Scientist: This site mixes two chemistries. Its loops offer proline, isoleucine, cysteine, histidine and phenylalanine, while the helix beside them adds a methionine, a glycine and a glutamate. A binder has to cover the greasy surface without stranding polar or charged groups against it. The target is YtxJ, a bacillithiol system redox-active protein from Gemmatimonadota, and the starting binder is a nanobody. Residue numbers simply count along each chain, not by an antibody scheme.

Target sequence: MLRISSEADVDSALSQPLAILYKHSPICPTSGMAYEEMRSLHHLHGDVPVYVVDVVQARPLSRYIAERAGVVHASPQAIILRAGIPAWHASHFDIRAEVIARRLTLLKAETKVQEDSA

Starting nanobody: QVQLVESGGGLVQAGGSLRLSCAASGRGFSIEAMGWFRQAPGKERDIVAAILWSDGSTYYADSVKGRFTISRDNAKNTVYLQMNSLKPEDTAVYYCNALEKDEDTGEYLISWGQGTQVTVSS

Structure prediction before any mutation:
């Protein structure tokens, strides 16, 4: 998982065909569970980059993500980005590796169908 | 916003046990989760354990798995941390926190206790 600290790093995540932005809050009691879910997800889908922002240390960057991704801020929060557009998001105990993995599988299948049809 | 009061800290020999308590009080709060954090001298405050209020699901940091147990008493709005097989590296100030959800706005709020010192001597 890739820790990010600049707007350029966020812009790089937005340029990926498929990526996850994960806003981590080290002071929230649900953050340990959320982080473990994100680690488990990354093992299942290691080909999808996971970008991690510490929202306590990087509050302006957290605001920038909300603005650029068009998703209301929450932390912890996971956002699936498909070509820079939010395809799915969740916060706190709704961040589940199984749910995210299923979503990624569907999105990958849609991309493959489009490529095969062209 | 809830008020949190920790108790149960103290001095204990390595291999010993302690039980921490954190009681939540106040008006108009709805607890979603509670957690224990610790801060050793010169280090960041790190999560130790957490429990969800809805279904009792638990989380533990790798360093304490198998030694520490978090539990709750729903009637008392209290969370406990049973700490067994204590090591000198467990020496820290232990903080309780709570995640609340405002029923009207849906906003999440975090409240912290004052902390309780745990010292494990060799």
């Amino acid at each position: 998982m890739l820790r990010i600290s600049s707007e350029a790093d966020v812009d790089s995540a937005l340029s990926q065909p498929l990526a996850i932005l994960y806003k981590h809050s080290p002071i929230c009691p649900t953050s340990g569970m959320a982080y473990e879910e994100m680690r488990s997800l990354h093992h299942l889908h290691g080909d999808v980059p996971v970008y991690v922002v510490d929202v306590v240390q990087a509050r302006p960057l957290s605001r920038y993500i909300a603005e650029r991704a068009g998703v209301v801020h929450a932390s912890p929060q996971a956002i699936i980005l498909r070509a820079g557009i939010p395809a799915w998001h969740a916060s706190h105990f709704d961040i589940r590796a199984e749910v995210i993995a299923r979503r990624l599988t569907l999105l990958k299948a849609e991309t493959k169908v489009q490529e095969d049809s062209a | 916003q809830v008020q949190l009061v920790e108790s149960g800290g103290g001095l204990v020999q390595a291999g010993g046990s302690l039980r921490l308590s954190c009681a939540a009080s106040g008006r108009g709060f709805s607890i979603e989760a509670m957690g224990w954090f610790r801060q050793a001298p010169g280090k960041e405050r790190d999560i130790v354990a957490a429990i969800l209020w809805s279904d009792g699901s638990t989380y533990y940091a790798d360093s304490v798995k198998g030694r520490f147990t978090i539990s709750r008493d729903n009637a008392k709005n209290t969370v406990y941390l049973q700490m067994n097989s204590l090591k000198p590296e467990d020496t820290a100030v232990y903080y309780c926190n709570a995640l609340e959800k405002d029923e009207d706005t849906g906003e999440y709020l975090i409240s912290w206790g004052q902390g309780t010192q745990v010292t494990v001597s060799s």

What holds the starting complex together?

Colleague: Structures and binding effects here are all computed; they are plausible, but nothing has been measured. In the model, the binder's Tyr59 in CDR2 lies against target Gly32, Met33 and Glu36. Leu99 in CDR3 covers Cys28, Pro29 and His92, and Asn97 hydrogen-bonds through its side chain to the backbone of Ile27. Ala33, Phe37, Ala50, Leu52, Tyr108, Ile110 and Trp112 fill in around them.

Scientist: Take E32Y/L52G first, one edit in CDR1 and one in CDR2. Does the pair turn this into a better or a worse binder?

Colleague: A better binder, by prediction, so this candidate becomes the baseline. Glu32 makes only marginal contact with target Phe93, whereas Tyr32 lies against it. Leu52 gives up its packing on Met33 and Phe93, and Gly52 hardly reaches them. An aromatic ring probably suits Phe93 better than a charged side chain does, but the edits come together, so their shares are unknown.

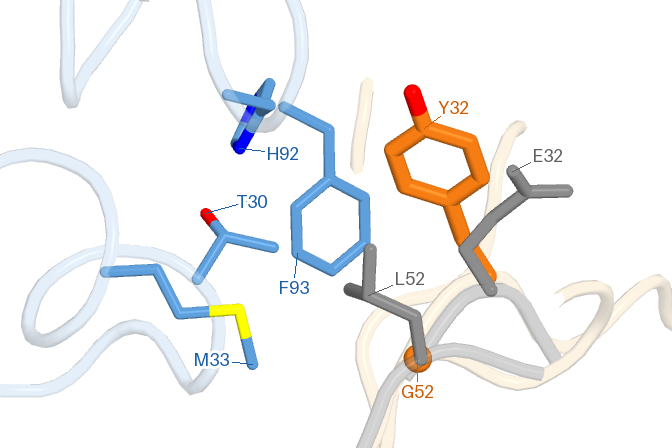
Close-up of E32Y/L52G, with the old side chains in gray, the new ones in orange and target Thr30, Met33, His92 and Phe93 in blue. Throughout, dashed lines are the polar contacts of just the one model drawn; a bond that most other predictions lack is treated as absent in the text.

Scientist: In the computational model, does Y32Q/N97V, in CDR1 and CDR3, tighten or loosen the complex?

Colleague: It loosens the modelled complex, and by a lot; the baseline stays. Tyr32 covers Phe93, while Asn97 touches Pro29 and hydrogen-bonds to the backbone of Ile27. The model can't place the variant reliably, so there are no new contacts to read. Valine can't make that side-chain hydrogen bond, and glutamine has no ring, so either edit could contribute.

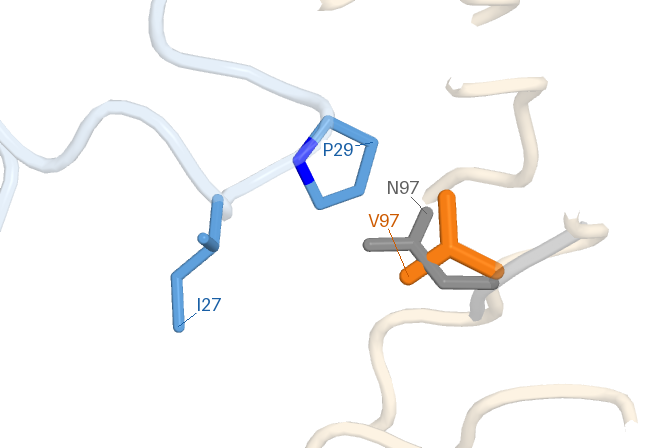
Close-up of N97V, laid onto the earlier design's pose, with target Ile27 and Pro29.

Scientist: T58I/L99K, in CDR2 and CDR3: does it help or hurt?

Colleague: It hurts, with a large predicted loss, and is not carried forward. Thr58 only grazes Met33, but Leu99 sits on Cys28, Pro29 and His92. A likely reason is that lysine brings a positive charge into a mostly greasy contact. The binding mode is no longer predicted with confidence, and T58I is not tested separately.

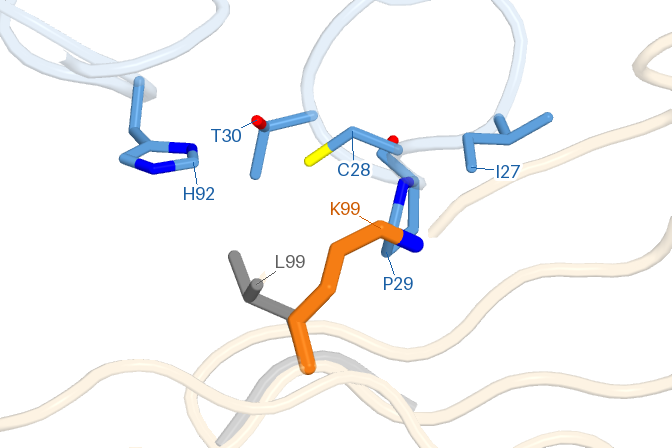
Close-up of L99K, laid onto the earlier design's pose, with target Ile27, Cys28, Pro29, Thr30 and His92.

Scientist: Suppose S57I, in CDR2, were introduced into the baseline. What would happen to its binding?

Colleague: Probably little change at all, according to the model, so the baseline stands. Ser57 sits at the fringe of Met33 and Phe93; Ile57 packs properly on Met33. The extra greasy contact seems to bring no clear gain, and the contacts don't say why.

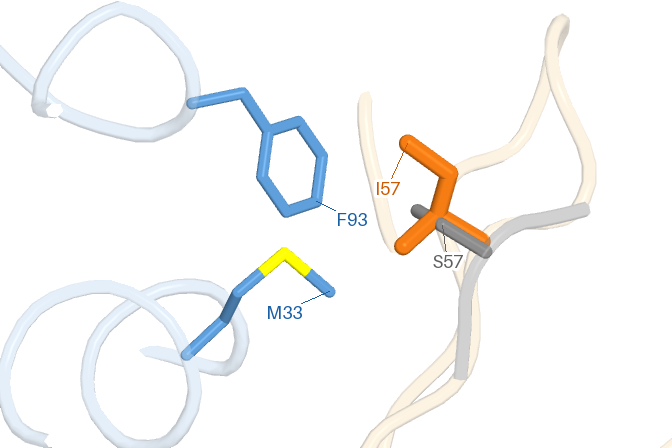
Close-up of S57I, with target Met33 and Phe93.

Scientist: If the S57A/Y59T variant were made, both edits in CDR2, would it lose grip on the target?

Colleague: Yes, its grip is predicted to loosen severely, and the baseline stays. Ser57 has little contact to lose, whereas Tyr59 spans Gly32, Met33 and Glu36. Threonine is much smaller and has no ring, which probably leaves that patch poorly covered. No dependable pose emerges, and S57A may still play a part.

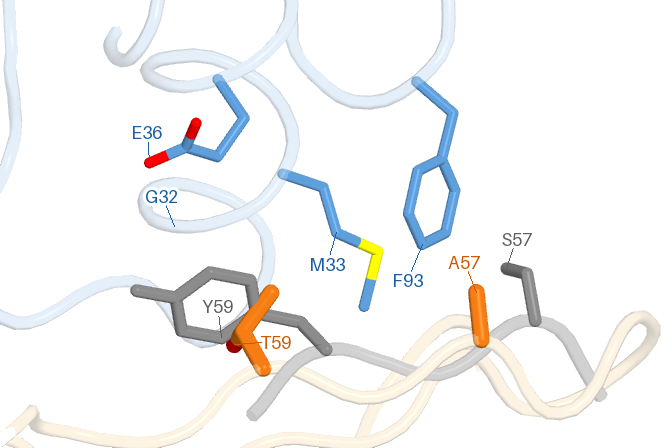
Close-up of S57A/Y59T, with target Gly32, Met33, Glu36 and Phe93.

Scientist: And Y59S/N97Q, pairing CDR2 with CDR3: a better or a worse binder?

Colleague: A much worse one, in the prediction; the baseline is kept. Tyr59 loses its ring to a small polar side chain. Asn97, which holds the Ile27 backbone and touches Pro29, becomes the longer glutamine. Loss of the ring is a plausible cause, but the pair can't separate it from the change at 97, and the variant's pose is uncertain.

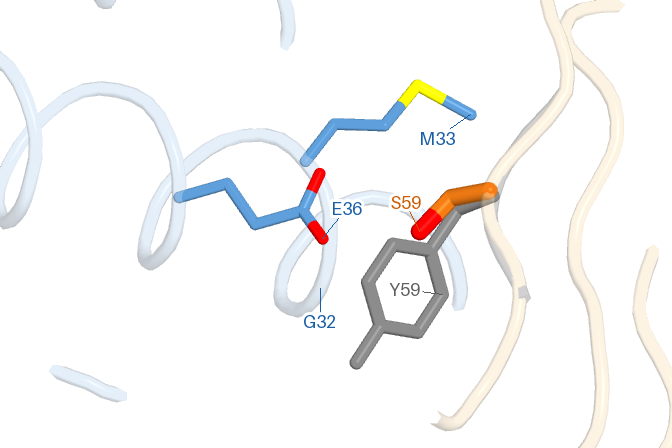
Close-up of Y59S, laid onto the earlier design's pose, with target Gly32, Met33 and Glu36.

Scientist: In the model, does Y59R/Y108K, in CDR2 and CDR3, tighten or loosen the complex?

Colleague: It loosens it drastically, as computed, and the baseline doesn't move. Tyr59 covers the Gly32, Met33 and Glu36 patch, and Tyr108 lies on His92. Both rings give way to positive charges. Even with Glu36 nearby, charge apparently doesn't make up for the lost aromatic surface. The model finds no trustworthy pose, and the two edits can't be told apart.

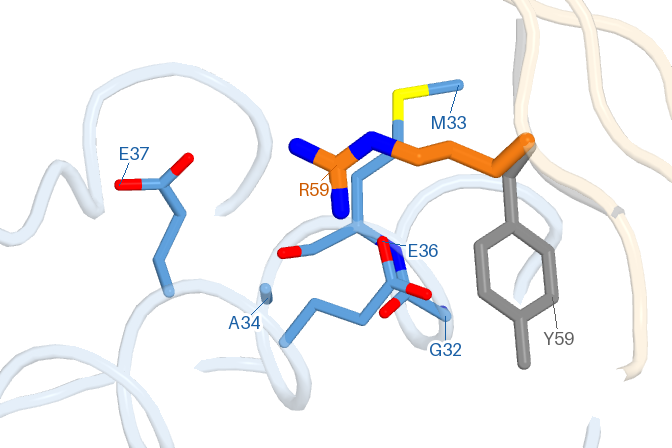
Close-up of Y59R, laid onto the earlier design's pose, with target Gly32, Met33, Ala34, Glu36 and Glu37.

Scientist: Does G35I/G52Q, in CDR1 and CDR2, help or hurt?

Colleague: It hurts badly, by prediction, so it is dropped. Both glycines make only slight contact, Gly35 with Pro29 and Gly52 with Met33 and Phe93. The likeliest problem is bulk where there was almost none, though the pose is too uncertain to show which edit matters.

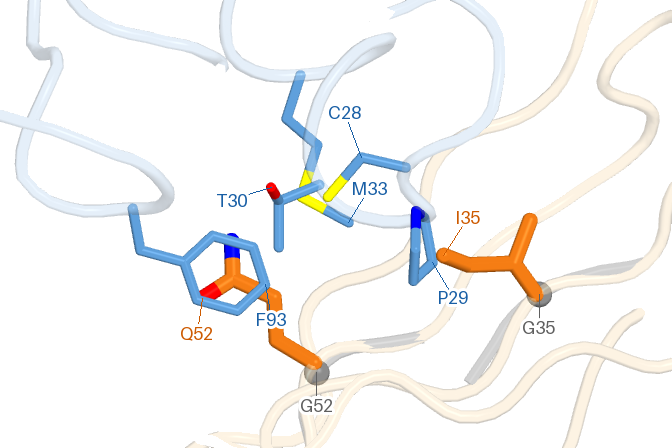
Close-up of G35I/G52Q, laid onto the earlier design's pose, with target Cys28, Pro29, Thr30, Met33 and Phe93.

Scientist: Suppose S30R were introduced in CDR1. What would happen to binding?

Colleague: Probably little change, the model suggests, and the baseline remains. Neither Ser30 nor Arg30 has a lasting contact with the target, so the added charge likely has nothing to act on.

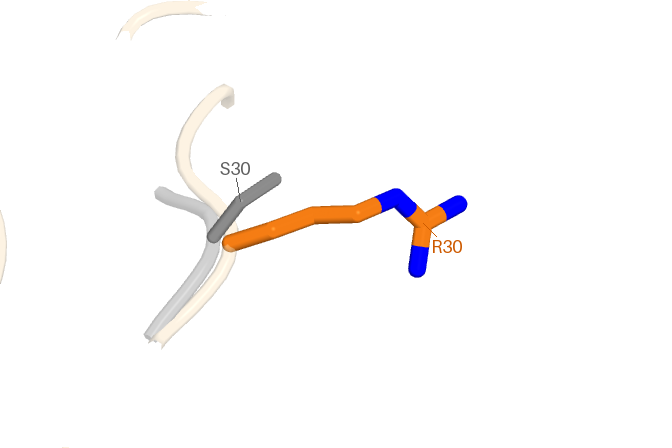
Close-up of S30R, with no target residue near enough to be drawn.

Scientist: If the Y59F/I110S variant were made, in CDR2 and CDR3, would it lose grip?

Colleague: No, its grip is predicted to tighten, and this candidate becomes the baseline. Phe59 keeps all three of Tyr59's neighbours, Gly32, Met33 and Glu36, so the ring appears to matter more there than the hydroxyl. Ser110 loses Ile110's contact with Cys28, but binder Phe37, in the framework, now packs on Cys28 and Pro29. Asn97 drops its hydrogen bond to Ile27. The contacts don't settle which edit brings the gain.

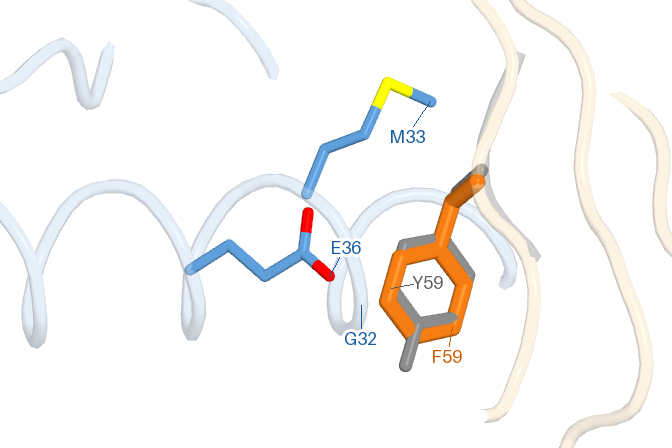
Close-up of Y59F, with target Gly32, Met33 and Glu36.

Scientist: A33L/F59W, in CDR1 and CDR2: a better or a worse binder?

Colleague: Far worse, in the prediction, and the baseline holds. Ala33 fits against Pro29 and Phe93, and Phe59 against the Gly32, Met33 and Glu36 patch. Both replacements are larger, so crowding is a reasonable suspicion. With no reliable pose, blame can't be assigned to either.

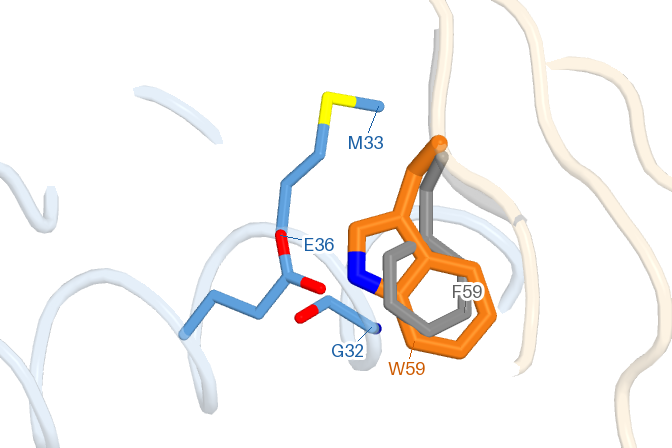
Close-up of F59W, laid onto the earlier design's pose, with target Gly32, Met33 and Glu36.

Scientist: Does G35S/S57D, again CDR1 with CDR2, tighten or loosen the modelled complex?

Colleague: It loosens it greatly, so the baseline stays. Gly35 only skims Pro29, and Ser57 only skims Met33. Asp57 would put a negative charge beside a greasy methionine, a possible cause, but Ser35 also adds bulk, and the model settles on no clear pose.

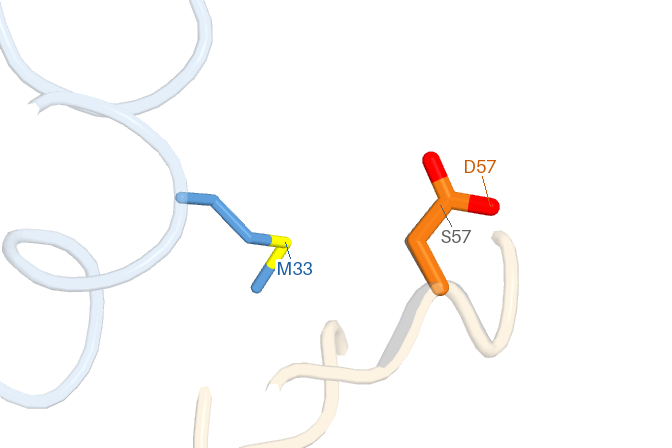
Close-up of S57D, laid onto the earlier design's pose, with target Met33.

Scientist: F59L alone, in CDR2: does it help or hurt?

Colleague: It hurts, with a large predicted loss, and is not kept. This is a single edit, so the effect belongs to position 59. Leucine is greasy like phenylalanine but has no ring, which suggests that the patch of Gly32, Met33 and Glu36 needs an aromatic side chain, not just a hydrophobic one. The variant's own contacts can't be read with confidence.

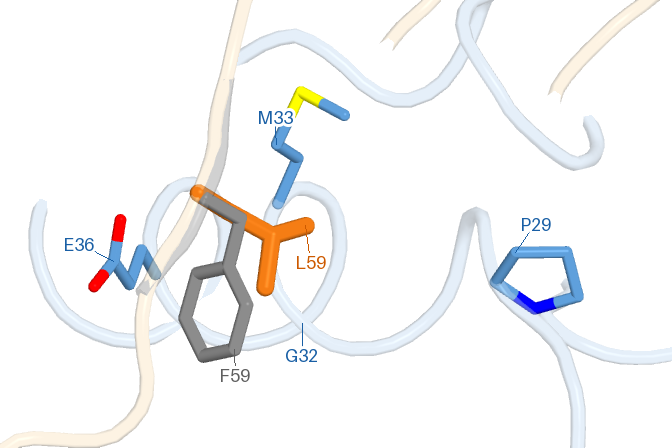
Close-up of F59L, laid onto the earlier design's pose, with target Pro29, Gly32, Met33 and Glu36.

Scientist: Suppose L99V were introduced in CDR3. What would happen to binding?

Colleague: It would probably weaken a great deal, by the model's estimate; the baseline is unchanged. Leu99 packs on Pro29 and His92. Valine is just as greasy but shorter, so lost reach is the likely reason, although the pose is too unsure to confirm it.

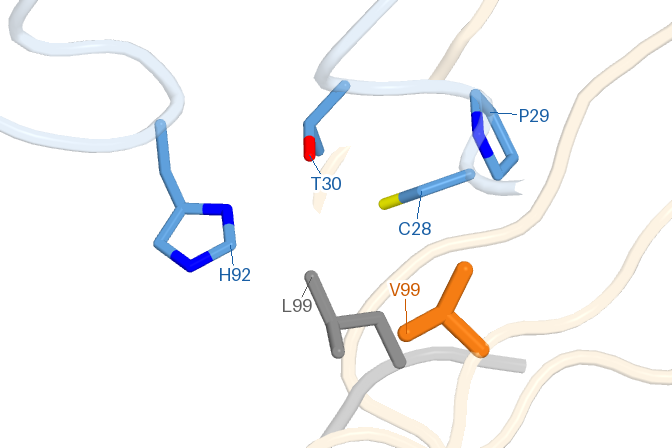
Close-up of L99V, with target Cys28, Pro29, Thr30 and His92.

Scientist: If the Y32N/L99F variant were made, in CDR1 and CDR3, would it lose grip?

Colleague: Yes, it is predicted to lose a great deal of grip, and the baseline stays. Tyr32 now touches Thr30, His92 and Phe93, and asparagine gives up that ring. Phe99 is bulkier than the leucine on Pro29 and His92. Either could be responsible, and no pose is firm enough to tell.

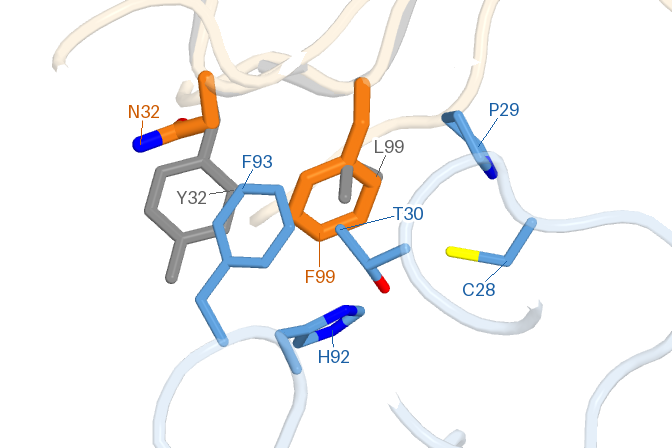
Close-up of Y32N/L99F, laid onto the earlier design's pose, with target Cys28, Pro29, Thr30, His92 and Phe93.

Scientist: G52R alone, in CDR2: a better or a worse binder?

Colleague: A better binder, by prediction, and it becomes the baseline. Gly52 scarcely meets Met33 and Phe93, while Arg52 packs on both. The longer side chain probably gains by covering surface that glycine leaves open. Tyr32 gives up His92 in exchange.

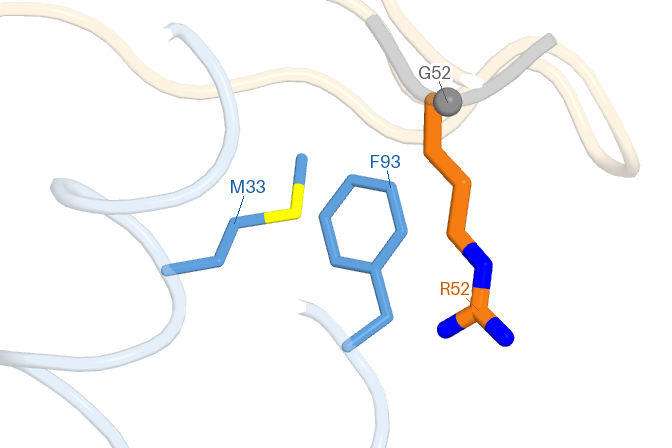
Close-up of G52R, with target Met33 and Phe93.

Scientist: So which design comes out on top?

Colleague: The last one, carrying E32Y, G52R, Y59F and I110S; position 52 went from leucine through glycine to arginine. It is predicted to bind far better than the start, with a confident modelled interface.

Final design: QVQLVESGGGLVQAGGSLRLSCAASGRGFSIYAMGWFRQAPGKERDIVAAIRWSDGSTFYADSVKGRFTISRDNAKNTVYLQMNSLKPEDTAVYYCNALEKDEDTGEYLSSWGQGTQVTVSS

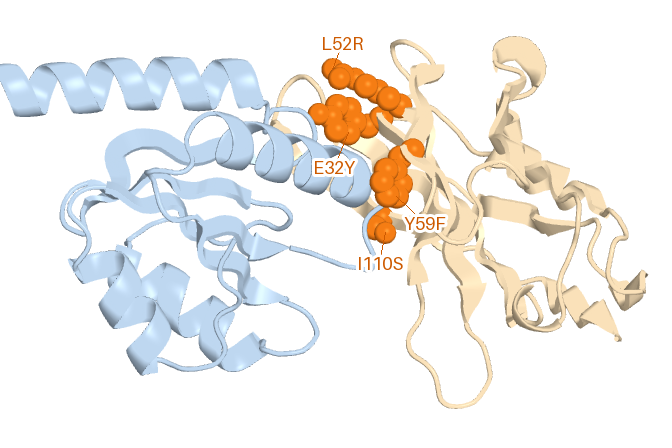
The whole final complex, with the target in pale blue, the binder in pale orange and the side chains that differ from the start as orange spheres.

Scientist: What does this target want from a binder, then?

Colleague: The predictions favor an aromatic ring at 59, against Gly32, Met33 and Glu36. Tyrosine and phenylalanine both serve there; leucine alone fails, and threonine, serine, arginine and tryptophan fail in pairs. They favor leucine at 99, against Pro29 and His92, since even valine alone is costly.

Other lessons are softer. Tyrosine at 32 suits Phe93, and asparagine at 97 looks worth keeping even without its hydrogen bond, but their replacements were only tried in pairs. Arginine at 52 pays off by reaching Met33 and Phe93. Small residues at 33 and 35 seem safest, again on paired evidence. Position 57 tolerates isoleucine, position 30 tolerates arginine, and serine at 110 is acceptable alongside Phe59.

What to avoid is losing the ring at 59 or reshaping Leu99. Charge is best judged by position: arginine works at 52, while lysine at 99 and arginine at 59 appear only in candidates that fail.